Q: The target is UPF0125 protein FMZ60_06590, from Alcaligenaceae: MRPSQGLIAVLVCHAPTDAPPWQQHLEVAAGTTAGQALAASDFAVRFPGRDPWQDGVGIHGNMVGPAQLLKADDRIEIYRSLVFDPMESRRRRAAHRQRKNPDRKP

The starting minibinder is: SLKKEAEAFADFLASLIGDEPNSPEAKKALKELEKIFDEFIKKIEEGEDEDDAIIDFADKLDNFQDKLEEKGLGKQFRSNLIYGVIFYFEEKLQ

The predicted pose of the binder on its target:
Amino acid sequence: MRPSQGLIAVLVCHAPTDAPPWQQHLEVAAGTTAGQALAASDFAVRFPGRDPWQDGVGIHGNMVGPAQLLKADDRIEIYRSLVFDPMESRRRRAAHRQRKNPDRKP
Amino acid sequence: SLKKEAEAFADFLASLIGDEPNSPEAKKALKELEKIFDEFIKKIEEGEDEDDAIIDFADKLDNFQDKLEEKGLGKQFRSNLIYGVIFYFEEKLQ
Repeated sequence: MRPSQGLIAVLVCHAPTDAPPWQQHLEVAAGTTAGQALAASDFAVRFPGRDPWQDGVGIHGNMVGPAQLLKADDRIEIYRSLVFDPMESRRRRAAHRQRKNPDRKP
Repeated sequence: SLKKEAEAFADFLASLIGDEPNSPEAKKALKELEKIFDEFIKKIEEGEDEDDAIIDFADKLDNFQDKLEEKGLGKQFRSNLIYGVIFYFEEKLQ
């Protein structure tokens, strides 16, 4: 990362449930908020019609609001809604393995 | 392609997990995660059955998630991230 007077490097990222993850490196002015950085990002172009704040935004796993001031090397994660049942997932894999290949798994 | 998608998820997780705050335990866990992805990608490259490769991959990620929780690394590797990868690839079965 290039050191710069008054600019900081941050990362914006999003992992939707139905597409591969997207990441964007940004250089923004010191004092930029999370809301300003998201507005400057390609999120609206990449995910038209989506509100990045709908399911929350985090920095290093901690929920933040649009007024959150950014620091150099912050990772701004745009969350998504995920309903996931590990037991159902395990059951489905076991059933699929038995159906397709009844031999012992590796 | 499954290879390209797996590479994208590996890069995404590494960028979120491998940075601050880092610890030796987190760095070791990230290495283990990278190995799981590499094994999956290798199976695809070698022409193994894609459903079998996906199931094996998901099993290993599920076990990895359990190990993270036992070691108290769940916040850094948040279950939603690993479960999100499992969900994505399981939806491709059949």

Where do they meet?

A: The target offers an arginine-rich helical stretch from Pro86 to Lys100, loops including Ala15 to Pro21 and Tyr79 to Phe84, and strand residues Cys13, Arg75 and Glu77. The binder approaches mainly with helices 1, 3 and 4. Every structure and binding effect here is computed, not measured. Each variant is compared with the reference, the best design so far.

Q: Quick sanity check on the binder's Glu91→Trp: gain, loss, or wash?

A: A predicted loss. Glu91, on helix 4, forms a salt bridge with target Arg92, which tryptophan only grazes. Neighbouring Glu90 loses its bridge to that arginine too, so charge pairing probably matters here.

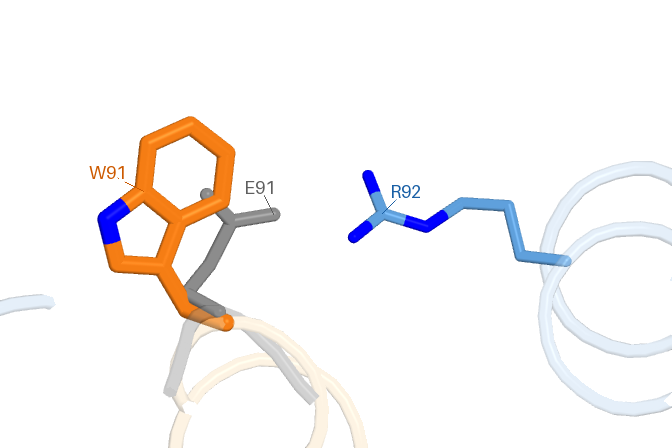
Glu91→Trp beside Arg92, with the old side chain gray, the new one orange and target residues blue. In every panel, a dashed line is a polar contact in that particular model; a bond that most other predictions lack is treated as absent in the text.

Q: Would Tyr83→Gln hurt the binder's grip?

A: Yes, severely, in the prediction, which finds no reliable binding arrangement. The helix 4 tyrosine rests against target Phe84 and Pro86, and glutamine presumably cannot replace its broad ring.

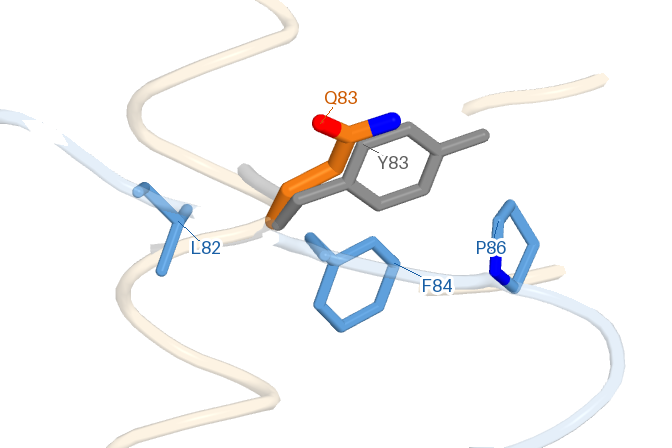
Tyr83→Gln with target Leu82, Phe84 and Pro86.

Q: In which direction does Gly84→Ala push binding?

A: Downward, as modelled. This helix 4 glycine skims target Arg80 and Leu82. Alanine brushes only Leu82, and binder Asn80 loses a hydrogen bond to Arg80. Even a methyl may crowd the spot.

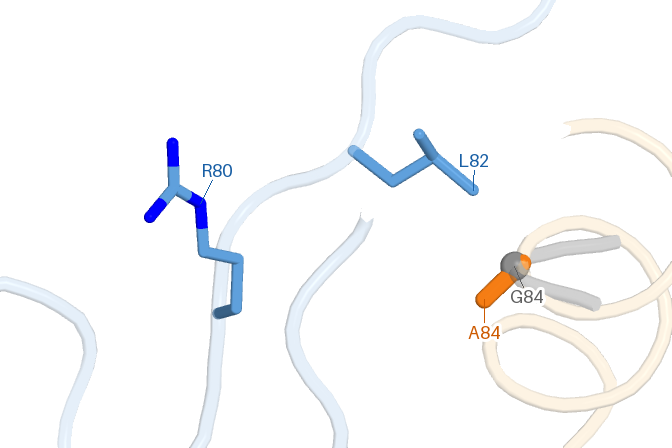
Gly84→Ala with target Arg80 and Leu82.

Q: Ala58→Arg: gain, loss, or wash?

A: A large predicted loss, with no dependable pose. Ala58, on helix 3, lies against target Arg93, where another arginine would likely bring both crowding and repulsion.

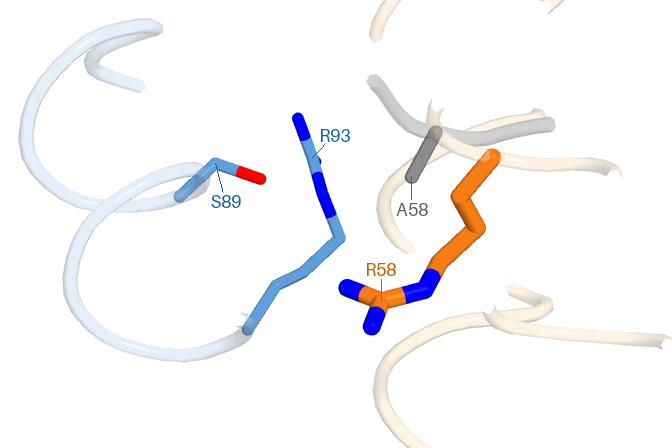
Ala58→Arg with target Ser89 and Arg93.

Q: Would Phe9→Tyr hurt?

A: No, predicted binding holds about steady, and the reference stays. The helix 1 phenylalanine covers target Pro20 and Pro21. Tyrosine keeps only Pro21, and its hydroxyl finds no target partner.

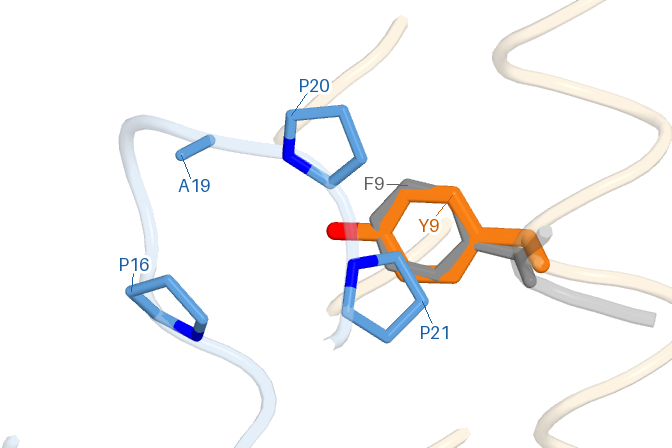
Phe9→Tyr with target Pro16, Ala19, Pro20 and Pro21.

Q: Which way does Gly84→Glu push binding?

A: Sharply downward in the model, which cannot place the binder with confidence. Glutamate might seem suited to nearby target Arg80, but this and the alanine result suggest there is little room for a side chain.

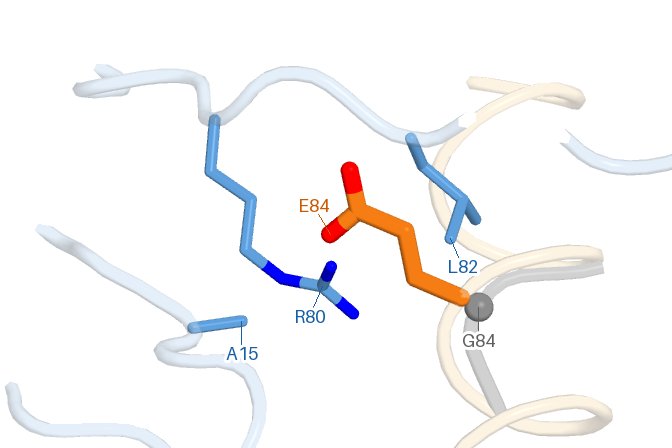
Gly84→Glu with target Ala15, Arg80 and Leu82.

Q: Quick check on Gly74→Met: gain, loss, or wash?

A: A predicted gain, and this variant becomes the reference. Neither residue at this loop position touches the target consistently. Binder Ala8 even loses its packing on target Pro21, and binder Asn80 a hydrogen bond to target Arg80. The contacts don't explain the improvement.

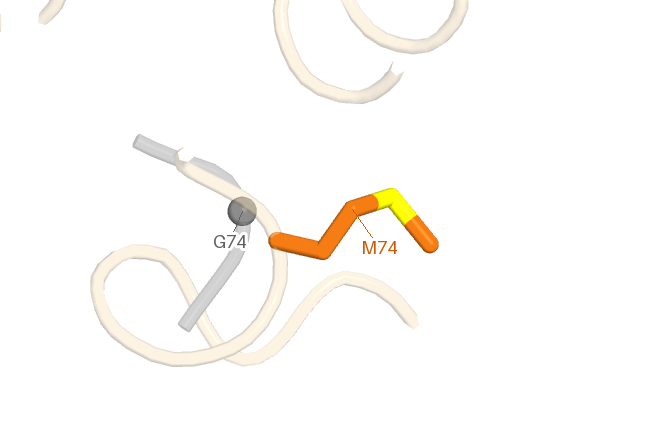
Gly74→Met, with no target residue close enough to draw.

Q: With Met74 in place, would Phe9→Tyr hurt the grip?

A: No, it is predicted to improve it, so Tyr9 joins the reference. This time the ring keeps both target Pro20 and Pro21, and a hydrogen bond forms to the backbone of target Ala19. That bond plausibly supplies the gain, and the earlier tie shows that a swap's value can depend on its background.

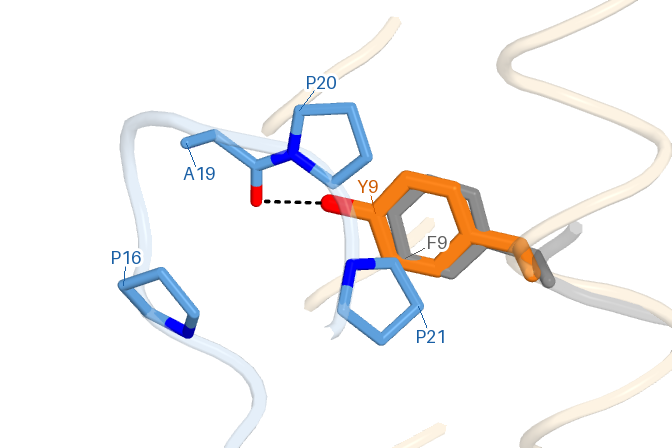
Phe9→Tyr in the Met74 binder, with target Pro16, Ala19, Pro20 and Pro21.

Q: In which direction does Tyr9→Lys push binding?

A: Far downward, by prediction, leaving no trustworthy pose. Phenylalanine and tyrosine both offer a flat face to the target's prolines, which flexible, charged lysine probably cannot mimic.

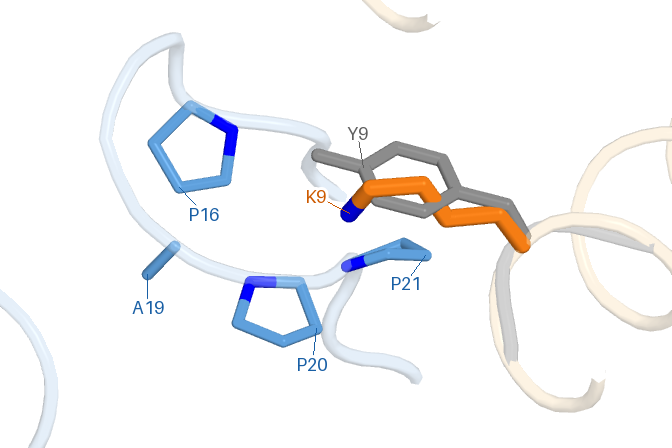
Tyr9→Lys laid onto the earlier design's pose, with target Pro16, Ala19, Pro20 and Pro21.

Q: Phe87→Leu: gain, loss, or wash?

A: A large computed loss. From helix 4, Phe87 spans target Thr17, Leu82 and Phe84. Leucine keeps the latter two but misses Thr17, suggesting that reach matters as well as hydrophobicity.

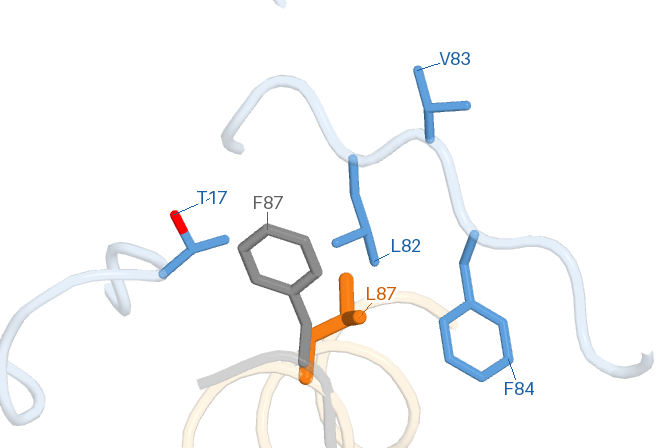
Phe87→Leu with target Thr17, Leu82, Val83 and Phe84.

Q: Would Tyr83→Phe weaken the hold?

A: Yes, it is expected to. Both rings pack against target Phe84 and Pro86, so the contacts leave this unexplained. Given the glutamine result, both ring and hydroxyl seem useful.

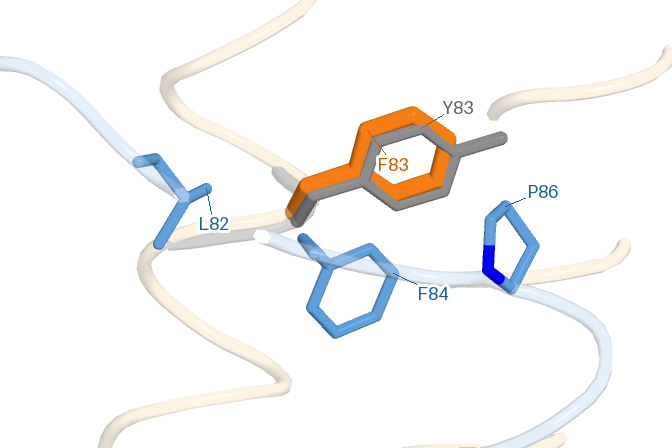
Tyr83→Phe with target Leu82, Phe84 and Pro86.

Q: Where does Glu90→Lys push binding?

A: Steeply downward in the prediction, with no convincing pose. Glu90, on helix 4, hydrogen-bonds to target Ser89 and forms a salt bridge with target Arg93, close to Arg92. Reversing its charge likely turns attraction into repulsion.

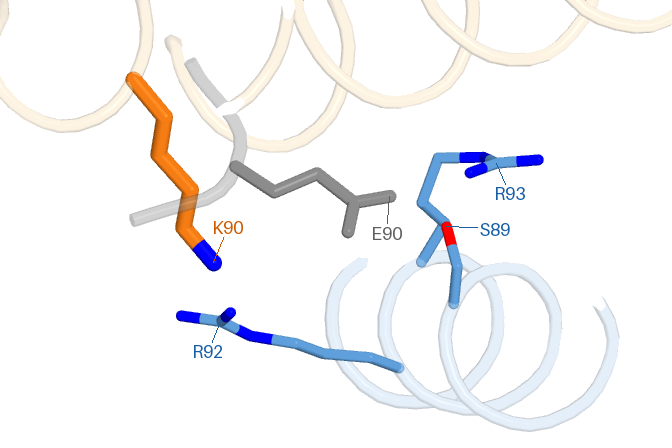
Glu90→Lys laid onto the earlier design's pose, with target Ser89, Arg92 and Arg93.

Q: Leu81→Glu: gain, loss, or wash?

A: A predicted gain, so Glu81 enters the reference alongside Met74 and Tyr9. Leu81, on helix 4, has no lasting target contact, and glutamate only grazes target Tyr79 and Arg80. However, binder Arg78 and Ser79 now lean on Tyr79, and Ser79 gains a backbone hydrogen bond with Arg80, while binder Asn80 leaves target Leu82. The benefit may come from this resettled loop.

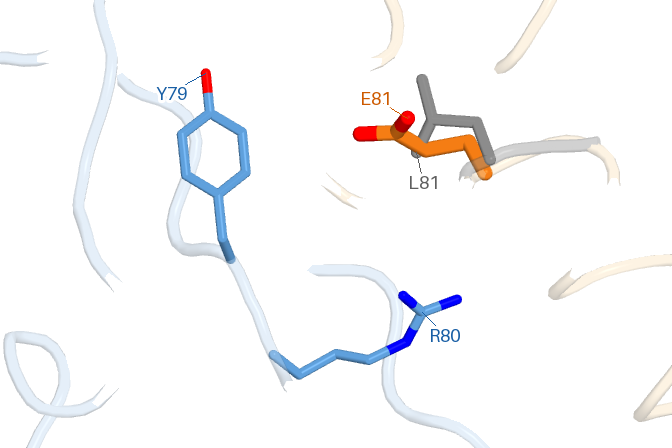
Leu81→Glu with target Tyr79 and Arg80.

Q: Would Glu5→Lys hurt the grip?

A: Yes, predicted binding weakens greatly. Either residue packs against target Pro20 from helix 1, but binder Asp19 loses its packing on target His60, and binder Arg78 leaves target Tyr79. Other contacts form, so the cause is unclear. Added positive charge may suit this arginine-rich target poorly.

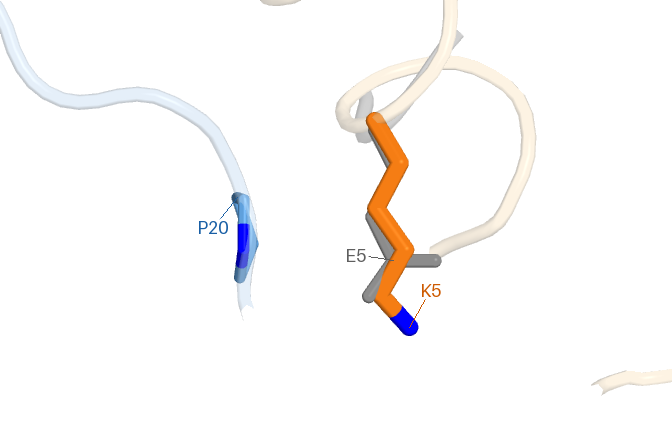
Glu5→Lys with target Pro20.

Q: In which direction does Ala8→Trp push binding?

A: Strongly downward, as computed. Alanine just skims target Pro20 and Pro21. Tryptophan does pack against Pro21, but binder Glu5 leaves Pro20 and binder Ser15 loses its backbone hydrogen bond with target Arg75. The bulk may displace helix 1.

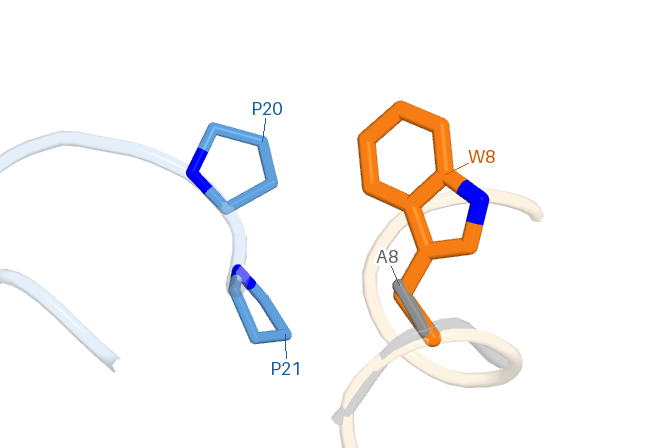
Ala8→Trp with target Pro20 and Pro21.

Q: Quick check on Glu81→Asp: gain, loss, or wash?

A: A large predicted loss. The shorter acid sits near the like charge of target Glu77, and binder Ser79 loses its packing on target Tyr79 and a backbone hydrogen bond with target Arg80. Placement of the charge seems to matter.

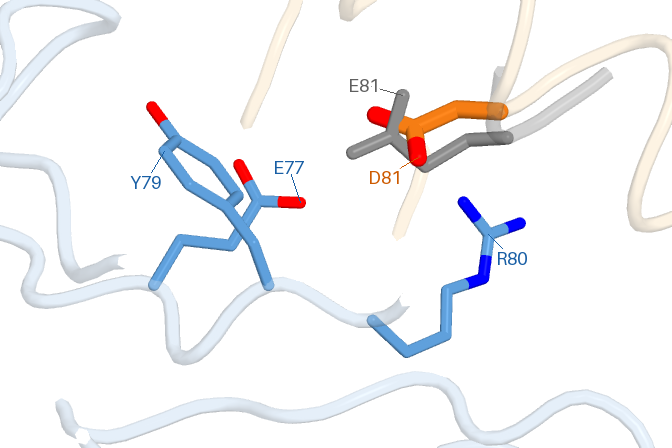
Glu81→Asp with target Glu77, Tyr79 and Arg80.

Q: Would Asp19→Val hurt?

A: Yes, heavily, in the model. Asp19, on helix 1, hydrogen-bonds to target His60 and forms a salt bridge with target Arg75, despite target Glu77 nearby. Valine makes no consistent contact, and binder Arg78 and Ser79 slip off target Tyr79. The aspartate appears to anchor this edge.

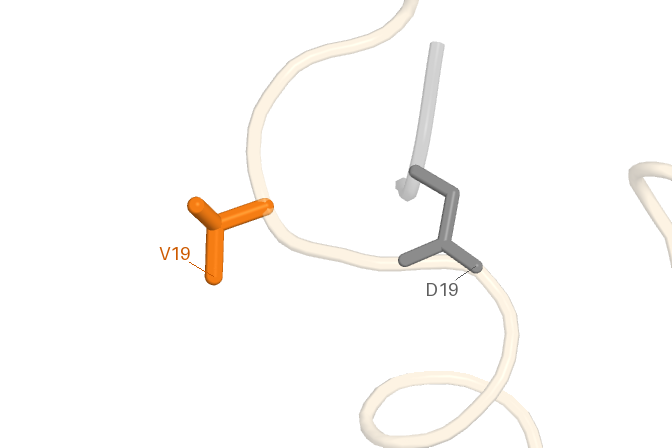
Asp19→Val with the old binder laid onto the new pose and no target residue close enough to draw.

Q: Which way does Phe12→Ile push binding?

A: Far downward, by prediction. Phe12, on helix 1, covers target Cys13, Ala15 and Pro21, while isoleucine reaches only Pro21. Binder Tyr9 also loses target Pro20 and its bond to target Ala19, so the ring probably helps seat the helix.

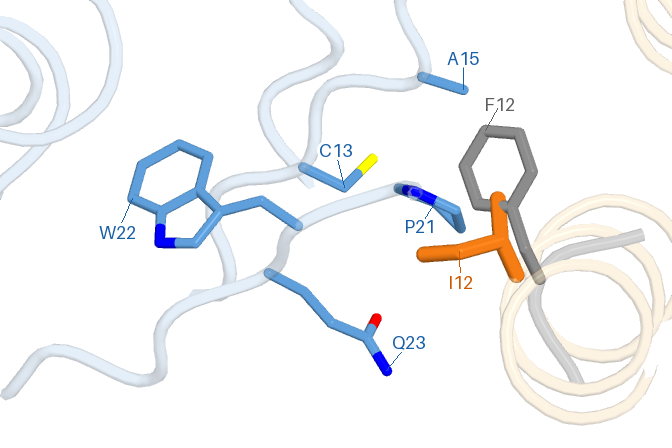
Phe12→Ile with target Cys13, Ala15, Pro21, Trp22 and Gln23.

Q: Which design is best overall?

A: The one carrying Phe9→Tyr + Gly74→Met + Leu81→Glu. It is predicted to bind far better than the start, with a confidently modelled interface: SLKKEAEAYADFLASLIGDEPNSPEAKKALKELEKIFDEFIKKIEEGEDEDDAIIDFADKLDNFQDKLEEKGLMKQFRSNEIYGVIFYFEEKLQ

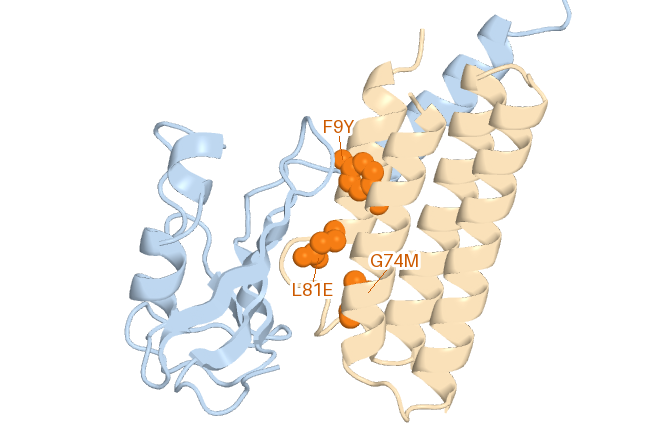
The final complex, with the target pale blue, the binder pale orange and the side chains that differ from the start as orange spheres.

Q: What does this target want from a binder?

A: The predictions favor aromatic rings on its nonpolar patches: binder Tyr9 and Phe12 around target Pro21, and binder Tyr83 and Phe87 around target Phe84. They also favor acids facing its arginines: binder Asp19 at Arg75, and binder Glu90 and Glu91 near Arg92 and Arg93. Binder Asp49, Asp59, Asp62 and Asp66 form further salt bridges with the target's basic helix, though no swap tests them. Binder Glu81 and Met74 appear to help indirectly.

The predictions argue against bulk at binder Ala8, Ala58 and Gly84, positive charge at binder positions 5, 9, 58 and 90, and trimming the key rings or Glu81, even by seemingly conservative swaps.